# PilP nanobody: mutation review

The target is the type IV pilus assembly protein PilP from Rhodobacterales, possibly a single domain of it.

Target sequence: MAESQTPKNVADTATIRAEIDLRRLSLLGVMGTEENPSALLRLPSGETAKVEPGTQVGRQVVAAIDDRGLALADHTGRTTWIQMPETRRGS

Starting nanobody, numbered straight along the chain: QVQLAESGGGLVQPGGSLRLSCSASGGIDLGYYVGWYRQAPGKQRELVASITKGSDPKTNYADSVKGRFTISRDNVEKRVYLEMNNLKPEDTAVYYCNAFIGRREYWGQGTQVTVSS

The two are predicted to dock like this:
């Protein structure tokens, strides 16, 4: 059958997931429905990515999306919440 | 209010199999992302497997369980399962179900899996 494959490990090798600095992620918006939520993130590279529950972001996985933000779970189950970037300015 | 319940743990010999089950009280949907985690004595809790909702769910597995464990979801029964085959002593741990339902994170109380000869 097909000899050329879209390697599933391209994402694993091309952009090392452990390289994403979660502190540099920005949540641009939450969209979709309660049944099919999604969100737009600005990655540290400046790229915009649409994500949904189950999407891998670096070494994290999108575990939840709601009106307060987006939850990322690491391999230990530790959750980091990314909130909408409003007037937050400080350190 | 909402409680997650794990079942299916137990004592099994190496090479044996177990199937864990997770559901929420009141027959409530577990939401869009469900994870199984485990914690062995003296070790940090770790993700074992996770699954999303839908007709083409996305799954993830820890490298240590790939090919031996299968996570699955029954959208009608609103349950998530972890089928564990070819169990090894290092799989001994308390296994926890984790889900985000509505705006809240829930963890089950855990079910003990012990793999010992």
């Amino acid at each position: 059958m097909a000899e050329s494959q879209t390697p599933k490990n391209v994402a694993d090798t091309a952009t090392i997931r452990a390289e994403i600095d979660l502190r540099r992620l920005s949540l641009l918006g939450v969209m979709g429905t309660e049944e099919n939520p999604s969100a737009l993130l600005r990655l540290p590279s400046g790229e915009t990515a649409k994500v949904e529950p189950g999407t891998q972001v670096g070494r994290q996985v999108v575990a939840a999306i709601d009106d307060r933000g987006l939850a990322l779970a690491d391999h230990t189950g530790r959750t980091t919440w990314i909130q909408m970037p409003e007037t937050r300015r400080g350190s | 209010q909402v409680q997650l319940a794990e079942s299916g743990g137990g004592l099994v010999q190496p090479g044996g199999s177990l199937r864990l089950s997770c559901s929420a009280s009141g027959g409530i949907d577990l939401g869009y992302y469900v994870g199984w985690y485990r914690q062995a004595p003296g070790k940090q809790r770790e993700l074992v497997a996770s699954i999303t909702k839908g007709s083409d769910p996305k799954t993830n597995y820890a490298d240590s369980v790939k090919g031996r464990f299968t996570i699955s979801r029954d959208n009608v029964e609103k349950r998530v399962y972890l089928e564990m085959n070819n169990l090894k002593p290092e799989d001994t741990a308390v296994y926890y179900c984790n889900a985000f339902i509505g705006r809240r994170e829930y963890w089950g109380q855990g079910t003990q899996v012990t793999v010992s000869s």

Nothing here was tested at the bench: the structures and every effect on binding are computed, not measured.

## 1. Y32D/Y33W/F100A

Flag on Y32D/Y33W/F100A: possible no-op for affinity, as predicted against the starting design, which stays the current lead. In the lead, Tyr32 and Tyr33 (CDR1) pack on the target's Glu34, Glu35, Pro37 and Pro53, and on its Gly54, Val61 and Ala63, respectively. Phe100 (CDR3) fills a patch of Ala63, Ala64, Ala71, Thr79 and Trp81. In the mutant, Asp32 hydrogen-bonds to the backbone of Ile65, Trp33 packs on Val61, Ala63 and Ala73, and Ala100 makes only marginal contact. The binder's Tyr37 and Lys53 gain hydrogen bonds to the backbones of Asp74 and Glu34. These gains may offset the packing lost at 100.

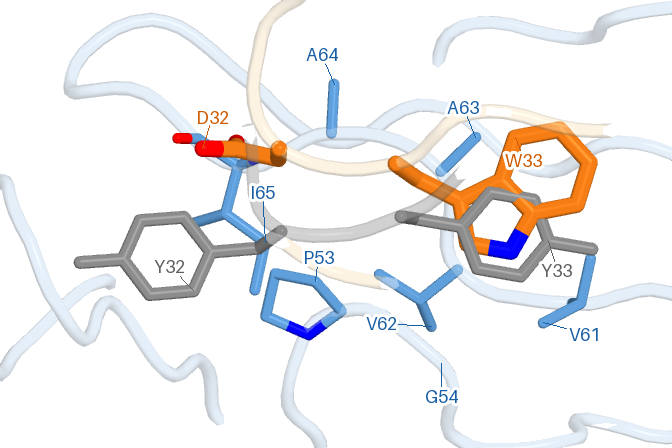
Close-up of Y32D and Y33W near the target's Pro53, Ala63 and Ile65, with the old side chains gray, the new ones orange and the target's residues blue. Each close-up shows one of several predicted models, with close polar atoms joined by dashes; the discussion ignores those that don't recur across predictions.

## 2. Y33A/T52W/F100G

Predicted binding after Y33A/T52W/F100G is far weaker, so the current lead stands. The model finds no placement of this mutant that it trusts, which leaves only the lead's contacts to reason from. There, Tyr33 and Phe100 both pack on the target's Ala63 and its neighbors, while Thr52 (CDR2) packs on Pro53. A likely reason is size: Ala33 and Gly100 together leave little side chain to cover that nonpolar patch. T52W adds bulk beside Pro53, but its own effect cannot be separated.

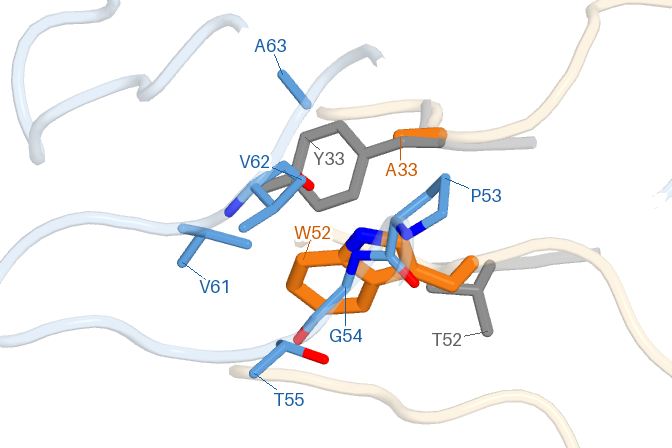
Close-up of Y33A and T52W, laid onto the earlier design's pose, near the target's Pro53, Gly54, Val61 and Ala63.

## 3. Y32F/Y33I/F100L/R103Y

The effect of Y32F/Y33I/F100L/R103Y on binding is predicted to be strongly detrimental, and the lead does not change. Again, no reliable pose emerges. In the lead, Arg103 (CDR3) packs on the target's Asp66 and forms a salt bridge with Asp67, which Tyr cannot do. Y32F is the mildest of the four mutations, since it keeps the ring and drops only a hydroxyl. Y33I and F100L, by contrast, remove both aromatic rings that meet Ala63, and losing the two together is a plausible cause. The mutations were not tested apart.

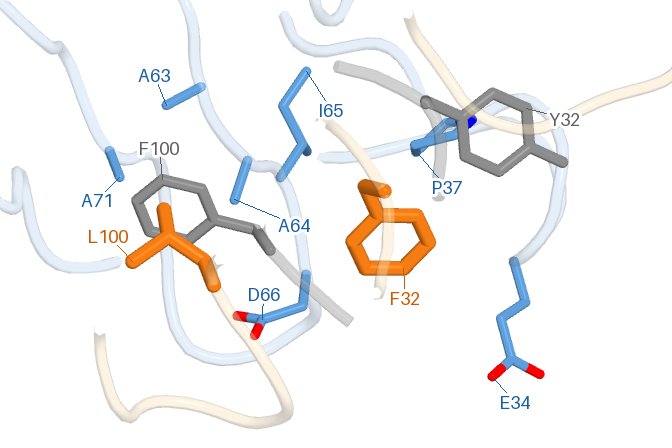
Close-up of Y32F and F100L near the target's Glu34, Pro37, Ala63 and Ala71.

## 4. Y33F/K58Y/F100S/R103E

Flag on Y33F/K58Y/F100S/R103E: possible affinity loss, predicted to be large. The current lead is kept. Lys58 (CDR2) forms a salt bridge with the target's Glu52 in the lead, and Tyr58 cannot replace it. Ser100 is small and polar where Phe100 had packed on Ala63, Ala64 and Trp81. At 103 the charge is reversed, so Glu would face the acidic Asp66 and Asp67, and repulsion there probably contributes. The model offers no dependable pose to check this against, and Y33F, a conservative mutation, cannot be judged in this company.

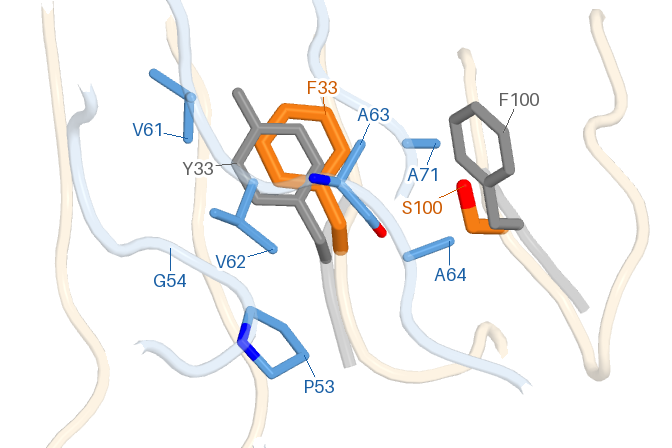
Close-up of Y33F and F100S, laid onto the earlier design's pose, near the target's Gly54, Val61, Ala63 and Ala71.

## 5. Y32L/Y33E/R103A

Binding after Y32L/Y33E/R103A is predicted to be far weaker, and the lead remains as it was. In the lead, Tyr33 sits against the target's Gly54, Val61 and Ala63, a largely nonpolar surface. Glu33 would bring a negative charge to it, which is the likeliest problem. Ala103 also gives up the salt bridge with Asp67, while Leu32 stays nonpolar opposite Pro37 and Pro53. The mutant's pose is too uncertain to show which of these changes matters most.

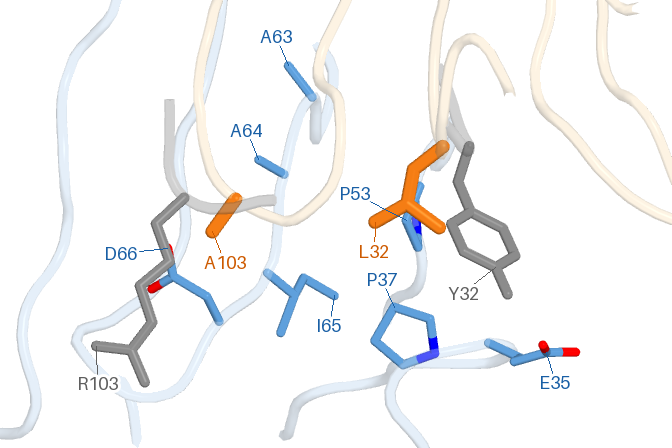
Close-up of Y32L and R103A, laid onto the earlier design's pose, near the target's Glu35, Pro37, Pro53 and Asp66.

## 6. K58R/F100L/R103K

The effect of K58R/F100L/R103K on binding is predicted to be detrimental, by a large margin, so the mutant is set aside. On paper this is a gentle set. Arg58 and Lys103 both keep the positive charge that the lead places near the target's Glu52 and Asp67, and Leu100 stays nonpolar against Ala63 and Ala64. Lost charge therefore cannot be the explanation. The predicted pose is not trustworthy, and the contacts do not say whether Leu100, Lys103 or the combination is at fault.

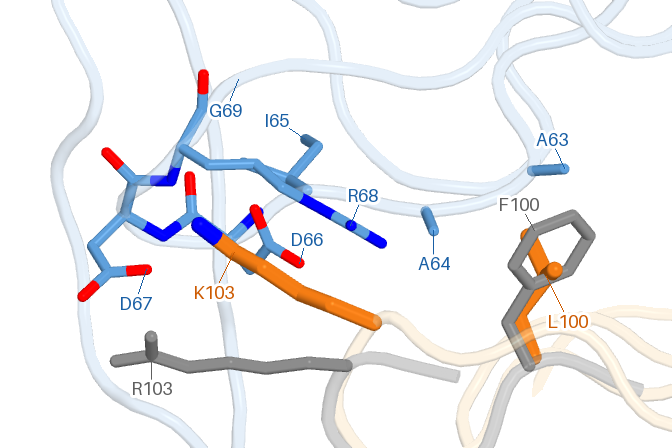
Close-up of F100L and R103K, laid onto the earlier design's pose, near the target's Ala63, Ala64, Asp66 and Asp67.

## 7. Y32F/Y33N/R103S

Flag on Y32F/Y33N/R103S: possible affinity loss, a plain one by prediction, with the current lead unchanged. This time the pose can be read. Phe32 keeps all of Tyr32's packing, on the target's Glu34, Glu35, Pro37 and Pro53. Asn33 holds on to Ala63 but loses Gly54 and Val61. Ser103 exchanges the salt bridge with Asp67 for a hydrogen bond to Asp66, and its backbone hydrogen-bonds to Arg68. Asn is smaller and more polar than Tyr, so it probably suits the nonpolar patch less well, though R103S may share the blame.

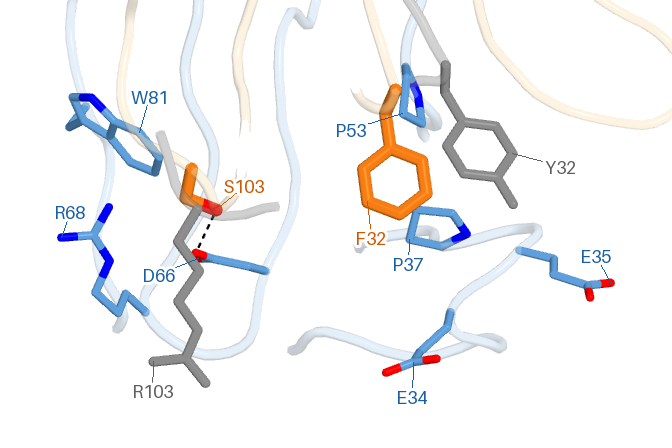
Close-up of Y32F and R103S near the target's Glu34, Pro37, Asp66 and Trp81.

## 8. Y33K/T52D/F100L

Binding after Y33K/T52D/F100L is, by prediction, far weaker, and the lead carries on. Lys33 would place a charge where Tyr33 packs on the target's Val61 and Ala63, and that mismatch is a reasonable suspect. Asp52 likewise puts a charge where Thr52 had packed on Pro53, and Leu100 gives up the aromatic ring at the center of the CDR3 contact. With no credible pose for the mutant, the three mutations cannot be ranked.

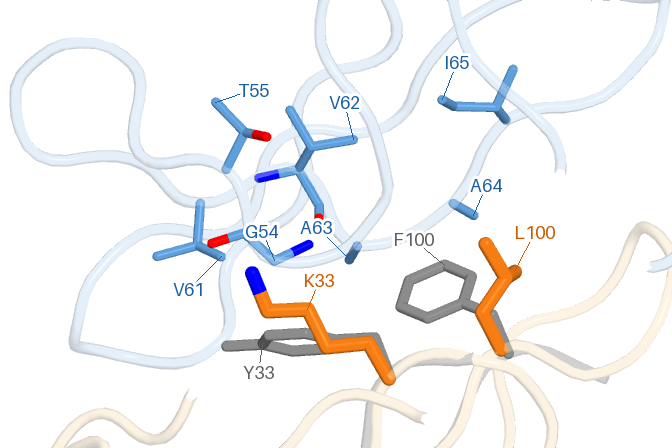
Close-up of Y33K and F100L, laid onto the earlier design's pose, near the target's Gly54, Val61, Ala63 and Ala64.

## 9. Y32K/Y33V/T52Y/E105N

The effect of Y32K/Y33V/T52Y/E105N on binding is predicted to be neutral, and the current lead is retained. Lys32 packs on the target's Glu35 and Pro37 and hydrogen-bonds to the backbone of Glu34. Val33 packs on Pro53 and Ala63, and Tyr52 stays on Pro53. In CDR3, Glu105 had hydrogen-bonded to Thr79, whereas Asn105 only grazes Thr79 and Gly77. A positive Lys beside two glutamates is sensible chemistry and may help to balance the losses at 33 and 105.

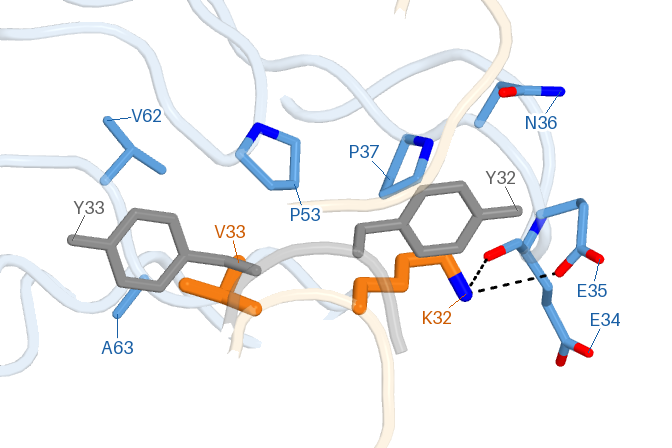
Close-up of Y32K and Y33V near the target's Glu34, Glu35, Pro53 and Ala63.

## 10. Y33L/R103K/E105R

Flag on Y33L/R103K/E105R: possible affinity loss, and a large one in the prediction. The lead is not replaced. Leu33 is nonpolar but lacks the ring that Tyr33 sets against the target's Val61 and Ala63. Lys103 preserves the charge near Asp66 and Asp67. The sharpest change is at 105, where a negative side chain hydrogen-bonded to Thr79 becomes a longer, positive one, and this may be poorly tolerated. No believable pose is available to confirm it.

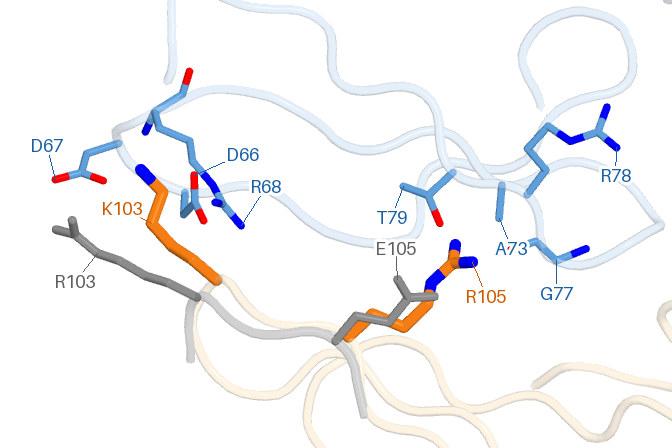
Close-up of R103K and E105R, laid onto the earlier design's pose, near the target's Asp66, Asp67, Gly77 and Thr79.

## 11. Y32K/Y33I/T52L/K58R

Binding after Y32K/Y33I/T52L/K58R is predicted to be weaker, so the starting design is still the current lead. Lys32 hydrogen-bonds to the backbone of the target's Glu34 but no longer packs on Glu35, Pro37 or Pro53. Ile33 touches only Ala63. Leu52 still packs on Pro53, and Arg58 both packs on Glu52 and keeps the salt bridge with it. CDR2 thus looks intact, and the likelier cause is the combined loss of packing at 32 and 33.

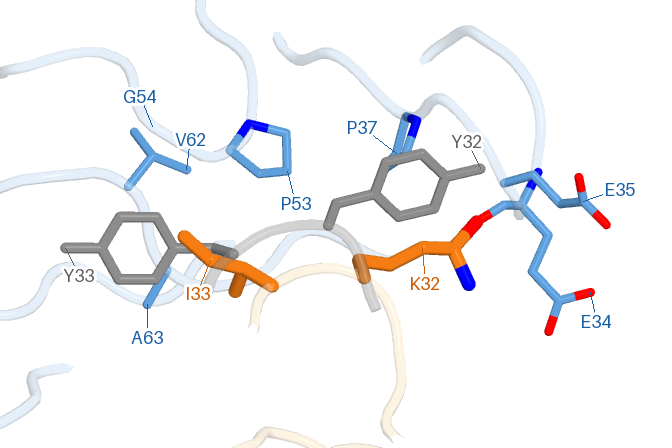
Close-up of Y32K and Y33I near the target's Glu34, Pro37, Pro53 and Ala63.

## 12. Y32N/Y33F/G102D

The effect of Y32N/Y33F/G102D on binding is predicted to be favorable, and this mutant becomes the current lead. Asn32 hydrogen-bonds to the backbone of the target's Glu34 and packs on Pro53, giving up Tyr32's contacts with Glu35 and Pro37. Phe33 keeps every contact Tyr33 had, with Gly54, Val61 and Ala63. Its ring without a hydroxyl probably suits that nonpolar patch. Residue 102 (CDR3) has no steady contact before or after. Nothing in the contacts clearly accounts for the gain, and no single mutation can claim it.

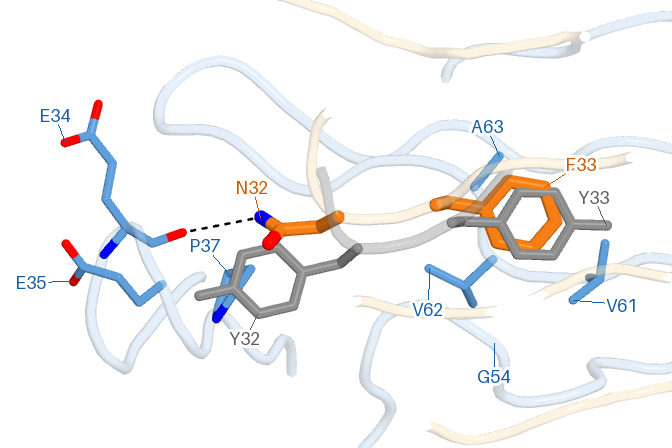
Close-up of Y32N and Y33F near the target's Glu34, Pro37, Gly54, Val61 and Ala63.

## 13. N32L/T52S/S55R

Flag on N32L/T52S/S55R: possible affinity gain, as predicted against the new lead, which this mutant now replaces. Leu32 gives up Asn32's hydrogen bond to the Glu34 backbone and packs instead on the target's Glu35, Pro37 and Pro53. A nonpolar side chain is a natural partner for two prolines, which may help. Ser52 still packs on Pro53, and Arg55 (CDR2) has no steady contact, like the Ser before it. Elsewhere, Glu105 loses its hydrogen bond to Thr79, so the predicted gain comes in spite of that loss.

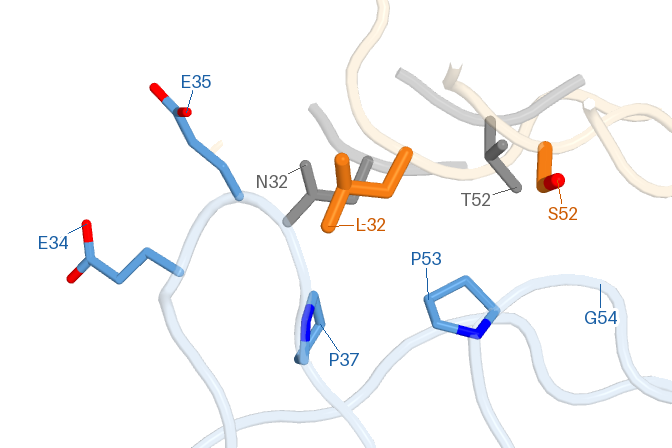
Close-up of N32L and T52S near the target's Glu35, Pro37 and Pro53.

## 14. S52T/D56R/K58I/E105A

Binding after S52T/D56R/K58I/E105A is predicted to be about the same, and the current lead stays. Thr52 packs on the target's Pro53 just as Ser52 did, and residue 56 (CDR2) has no steady contact in either form. Ile58 still packs on Glu52 and Gly54 but cannot form Lys58's salt bridge with Glu52. Ala105 loses what was already a marginal touch. Phe33 drops Gly54, while the framework's Gln44 gains a hydrogen bond to His75. The salt bridge may therefore matter less than the packing at 58, unless another change hides its loss.

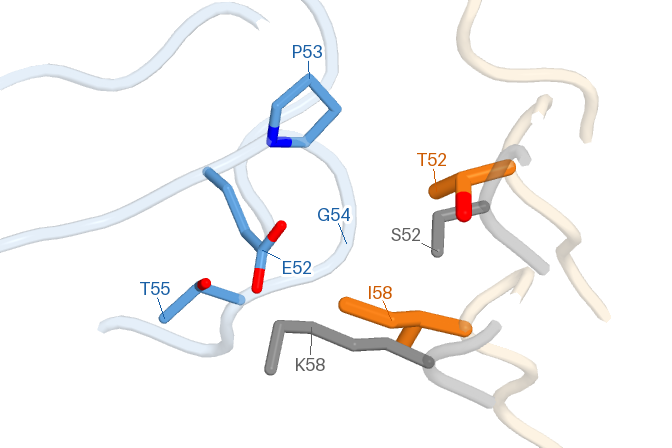
Close-up of S52T and K58I near the target's Glu52, Pro53 and Gly54.

## 15. F33M/S52L/F100Y/R103S

The effect of F33M/S52L/F100Y/R103S on binding is predicted to be heavily detrimental, and the lead holds. Met33 keeps only Ala63 of Phe33's three target contacts. Tyr100 stays on Ala63, Ala64 and Thr79, adds Ala71 and a hydrogen bond to Thr79, but leaves Trp81. Ser103 hydrogen-bonds to Asp66 and packs on Trp81 in place of the salt bridge with Asp67. Leu52 remains on Pro53, and Glu105 recovers its bond to Thr79. Lys58, though not mutated, loses all its contacts with Glu52 and Gly54. That loss, added to the thinner packing at 33, may explain the drop.

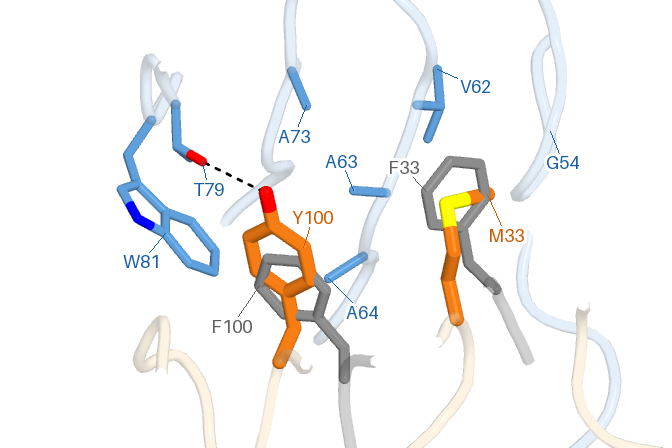
Close-up of F33M and F100Y near the target's Gly54, Ala63, Thr79 and Trp81.

## 16. L32I/S52G/R103N/E105R

Flag on L32I/S52G/R103N/E105R: possible affinity loss, predicted to be large, so the current lead is unchanged. Ile32 is a close relative of the Leu that packs on the target's Pro37 and Pro53. Gly52 removes the small side chain that touched Pro53, and Asn103 cannot make the salt bridge with Asp67. Arg105 reverses the charge of Glu105 and adds length, which is perhaps the hardest change to accommodate. The model does not commit to a pose, so this remains a guess.

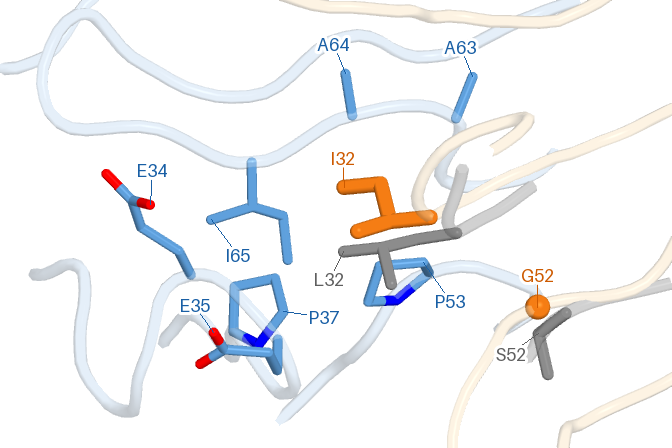
Close-up of L32I and S52G, laid onto the earlier design's pose, near the target's Glu35, Pro37 and Pro53.

## 17. F33Y/D56N/D102S/R103S

Binding after F33Y/D56N/D102S/R103S is predicted to be stronger, and this mutant becomes the current lead. Tyr33 packs on the target's Val61 and Ala63, without Phe33's contact with Gly54. Ser103 loses the salt bridge with Asp67 but hydrogen-bonds to Asp66 and packs on Asp66 and Trp81. Glu105 regains its hydrogen bond to Thr79. Asn56 and Ser102 have no steady contact. A small polar Ser can still satisfy an acidic neighbor, which may be why the lost salt bridge is affordable here, but the four mutations share the credit.

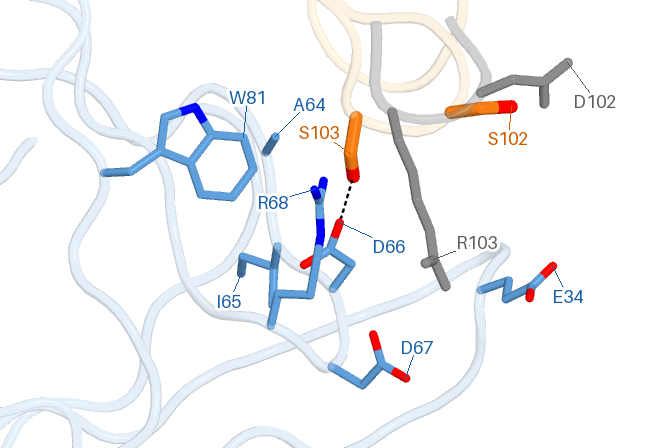
Close-up of D102S and R103S near the target's Asp66, Asp67 and Trp81.

## 18. Y33M/K58R/S103I

The effect of Y33M/K58R/S103I on binding is predicted to be sharply detrimental, and the lead is kept. Met33 packs on the target's Pro53, Gly54 and Ala63 but loses Val61. Arg58 preserves Lys58's packing and its salt bridge with Glu52. Ile103 still packs on Asp66 and Trp81 but has no polar group to hydrogen-bond to Asp66, a probable part of the cost. Ser52 even gains contact with Pro53. Such modest changes do not fully explain so large a drop.

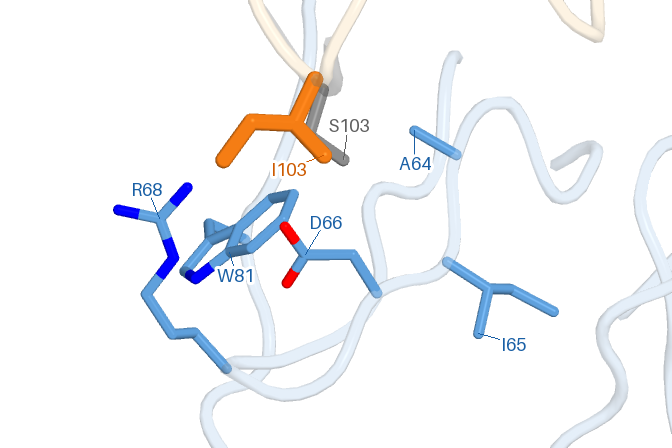
Close-up of S103I near the target's Asp66, Arg68 and Trp81.

## 19. Y33M/K58R/S103I/E105K

Flag on Y33M/K58R/S103I/E105K: possible affinity loss, again predicted to be large relative to the current lead, which stays. The first three mutations behave as in the previous mutant: Met33 shifts toward Pro53 and Gly54, Arg58 keeps the target's Glu52, and Ile103 lacks the hydrogen bond to Asp66. Lys105 retains a hydrogen bond to Thr79 and adds one to the backbone of Gly77. That extra bond brings no evident rescue, perhaps because the trouble lies at 33 or 103.

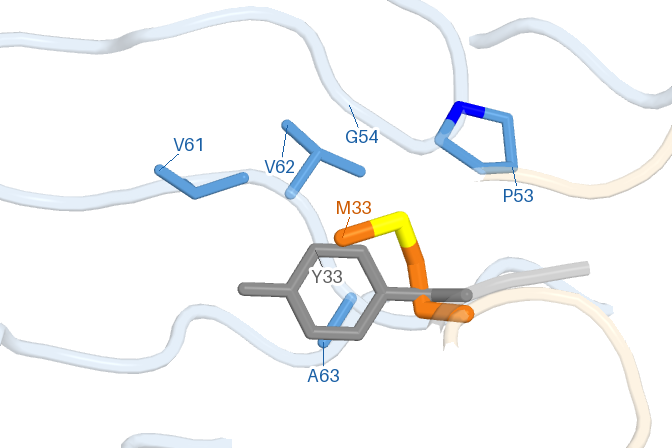
Close-up of Y33M near the target's Pro53, Gly54, Val61 and Ala63.

## The final design

The best design overall is the F33Y/D56N/D102S/R103S mutant, predicted to bind far more strongly than the starting nanobody. Relative to that start, it carries Y32L/T52S/S55R/D56N/G102S/R103S.

Final nanobody: QVQLAESGGGLVQPGGSLRLSCSASGGIDLGLYVGWYRQAPGKQRELVASISKGRNPKTNYADSVKGRFTISRDNVEKRVYLEMNNLKPEDTAVYYCNAFISSREYWGQGTQVTVSS

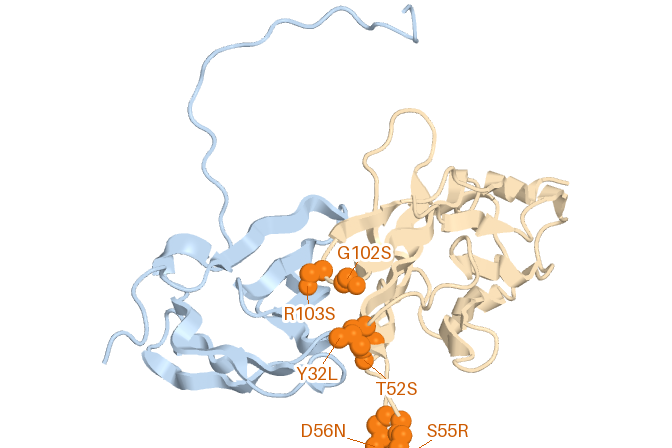
The whole final complex, with the target pale blue, the binder pale orange and the side chains that differ from the start shown as orange spheres.

## What this target wants from a binder

The predictions favor an aromatic side chain at 33, against the target's Val61 and Ala63. Every lead has Tyr or Phe there, and Trp appears in a neutral mutant. Val also appears in a neutral one, so the ring is a preference and not a rule. Met, Ile, Leu, Ala, Asn and charged residues occur only in mutants predicted to be weaker, always alongside other mutations.

Phe100 is best left alone. It covers Ala63, Ala64 and Thr79 in every lead, and Leu, Gly, Ser and Tyr all accompany large predicted losses. Ala was neutral once, in a mutant that gained contacts elsewhere.

Position 32 is more forgiving. Tyr, Asn and Leu all appear in leads, and the final Leu packs on Pro37 and Pro53.

At 103, facing Asp66, the leads carry Arg or Ser. Ser also appears in two weaker mutants, so it seems to depend on its surroundings. Lys, Glu, Ile, Tyr, Ala and Asn all coincide with large predicted losses.

Lys58 pairs with Glu52, and Arg can make the same contact, yet Ile was neutral in one combination. Glu105 bonds to Thr79 in the final design, but one lead did without that bond. Arg or Lys at 105 is best avoided, with the caution that neither was tested alone. A small Ser or Thr at 52 is enough. Positions 55, 56 and 102 changed without making steady contact, so their share in the gains is unknown.

The framework contacts made by Tyr37, Gln44, Arg45, Leu47, Asn60 and Trp107, with Gly54, Gln56, His75, Thr76 and Gly77, were never mutated. Keeping them is the cautious choice. The most useful next step would be to test the mutations at 33, 100 and 103 one at a time.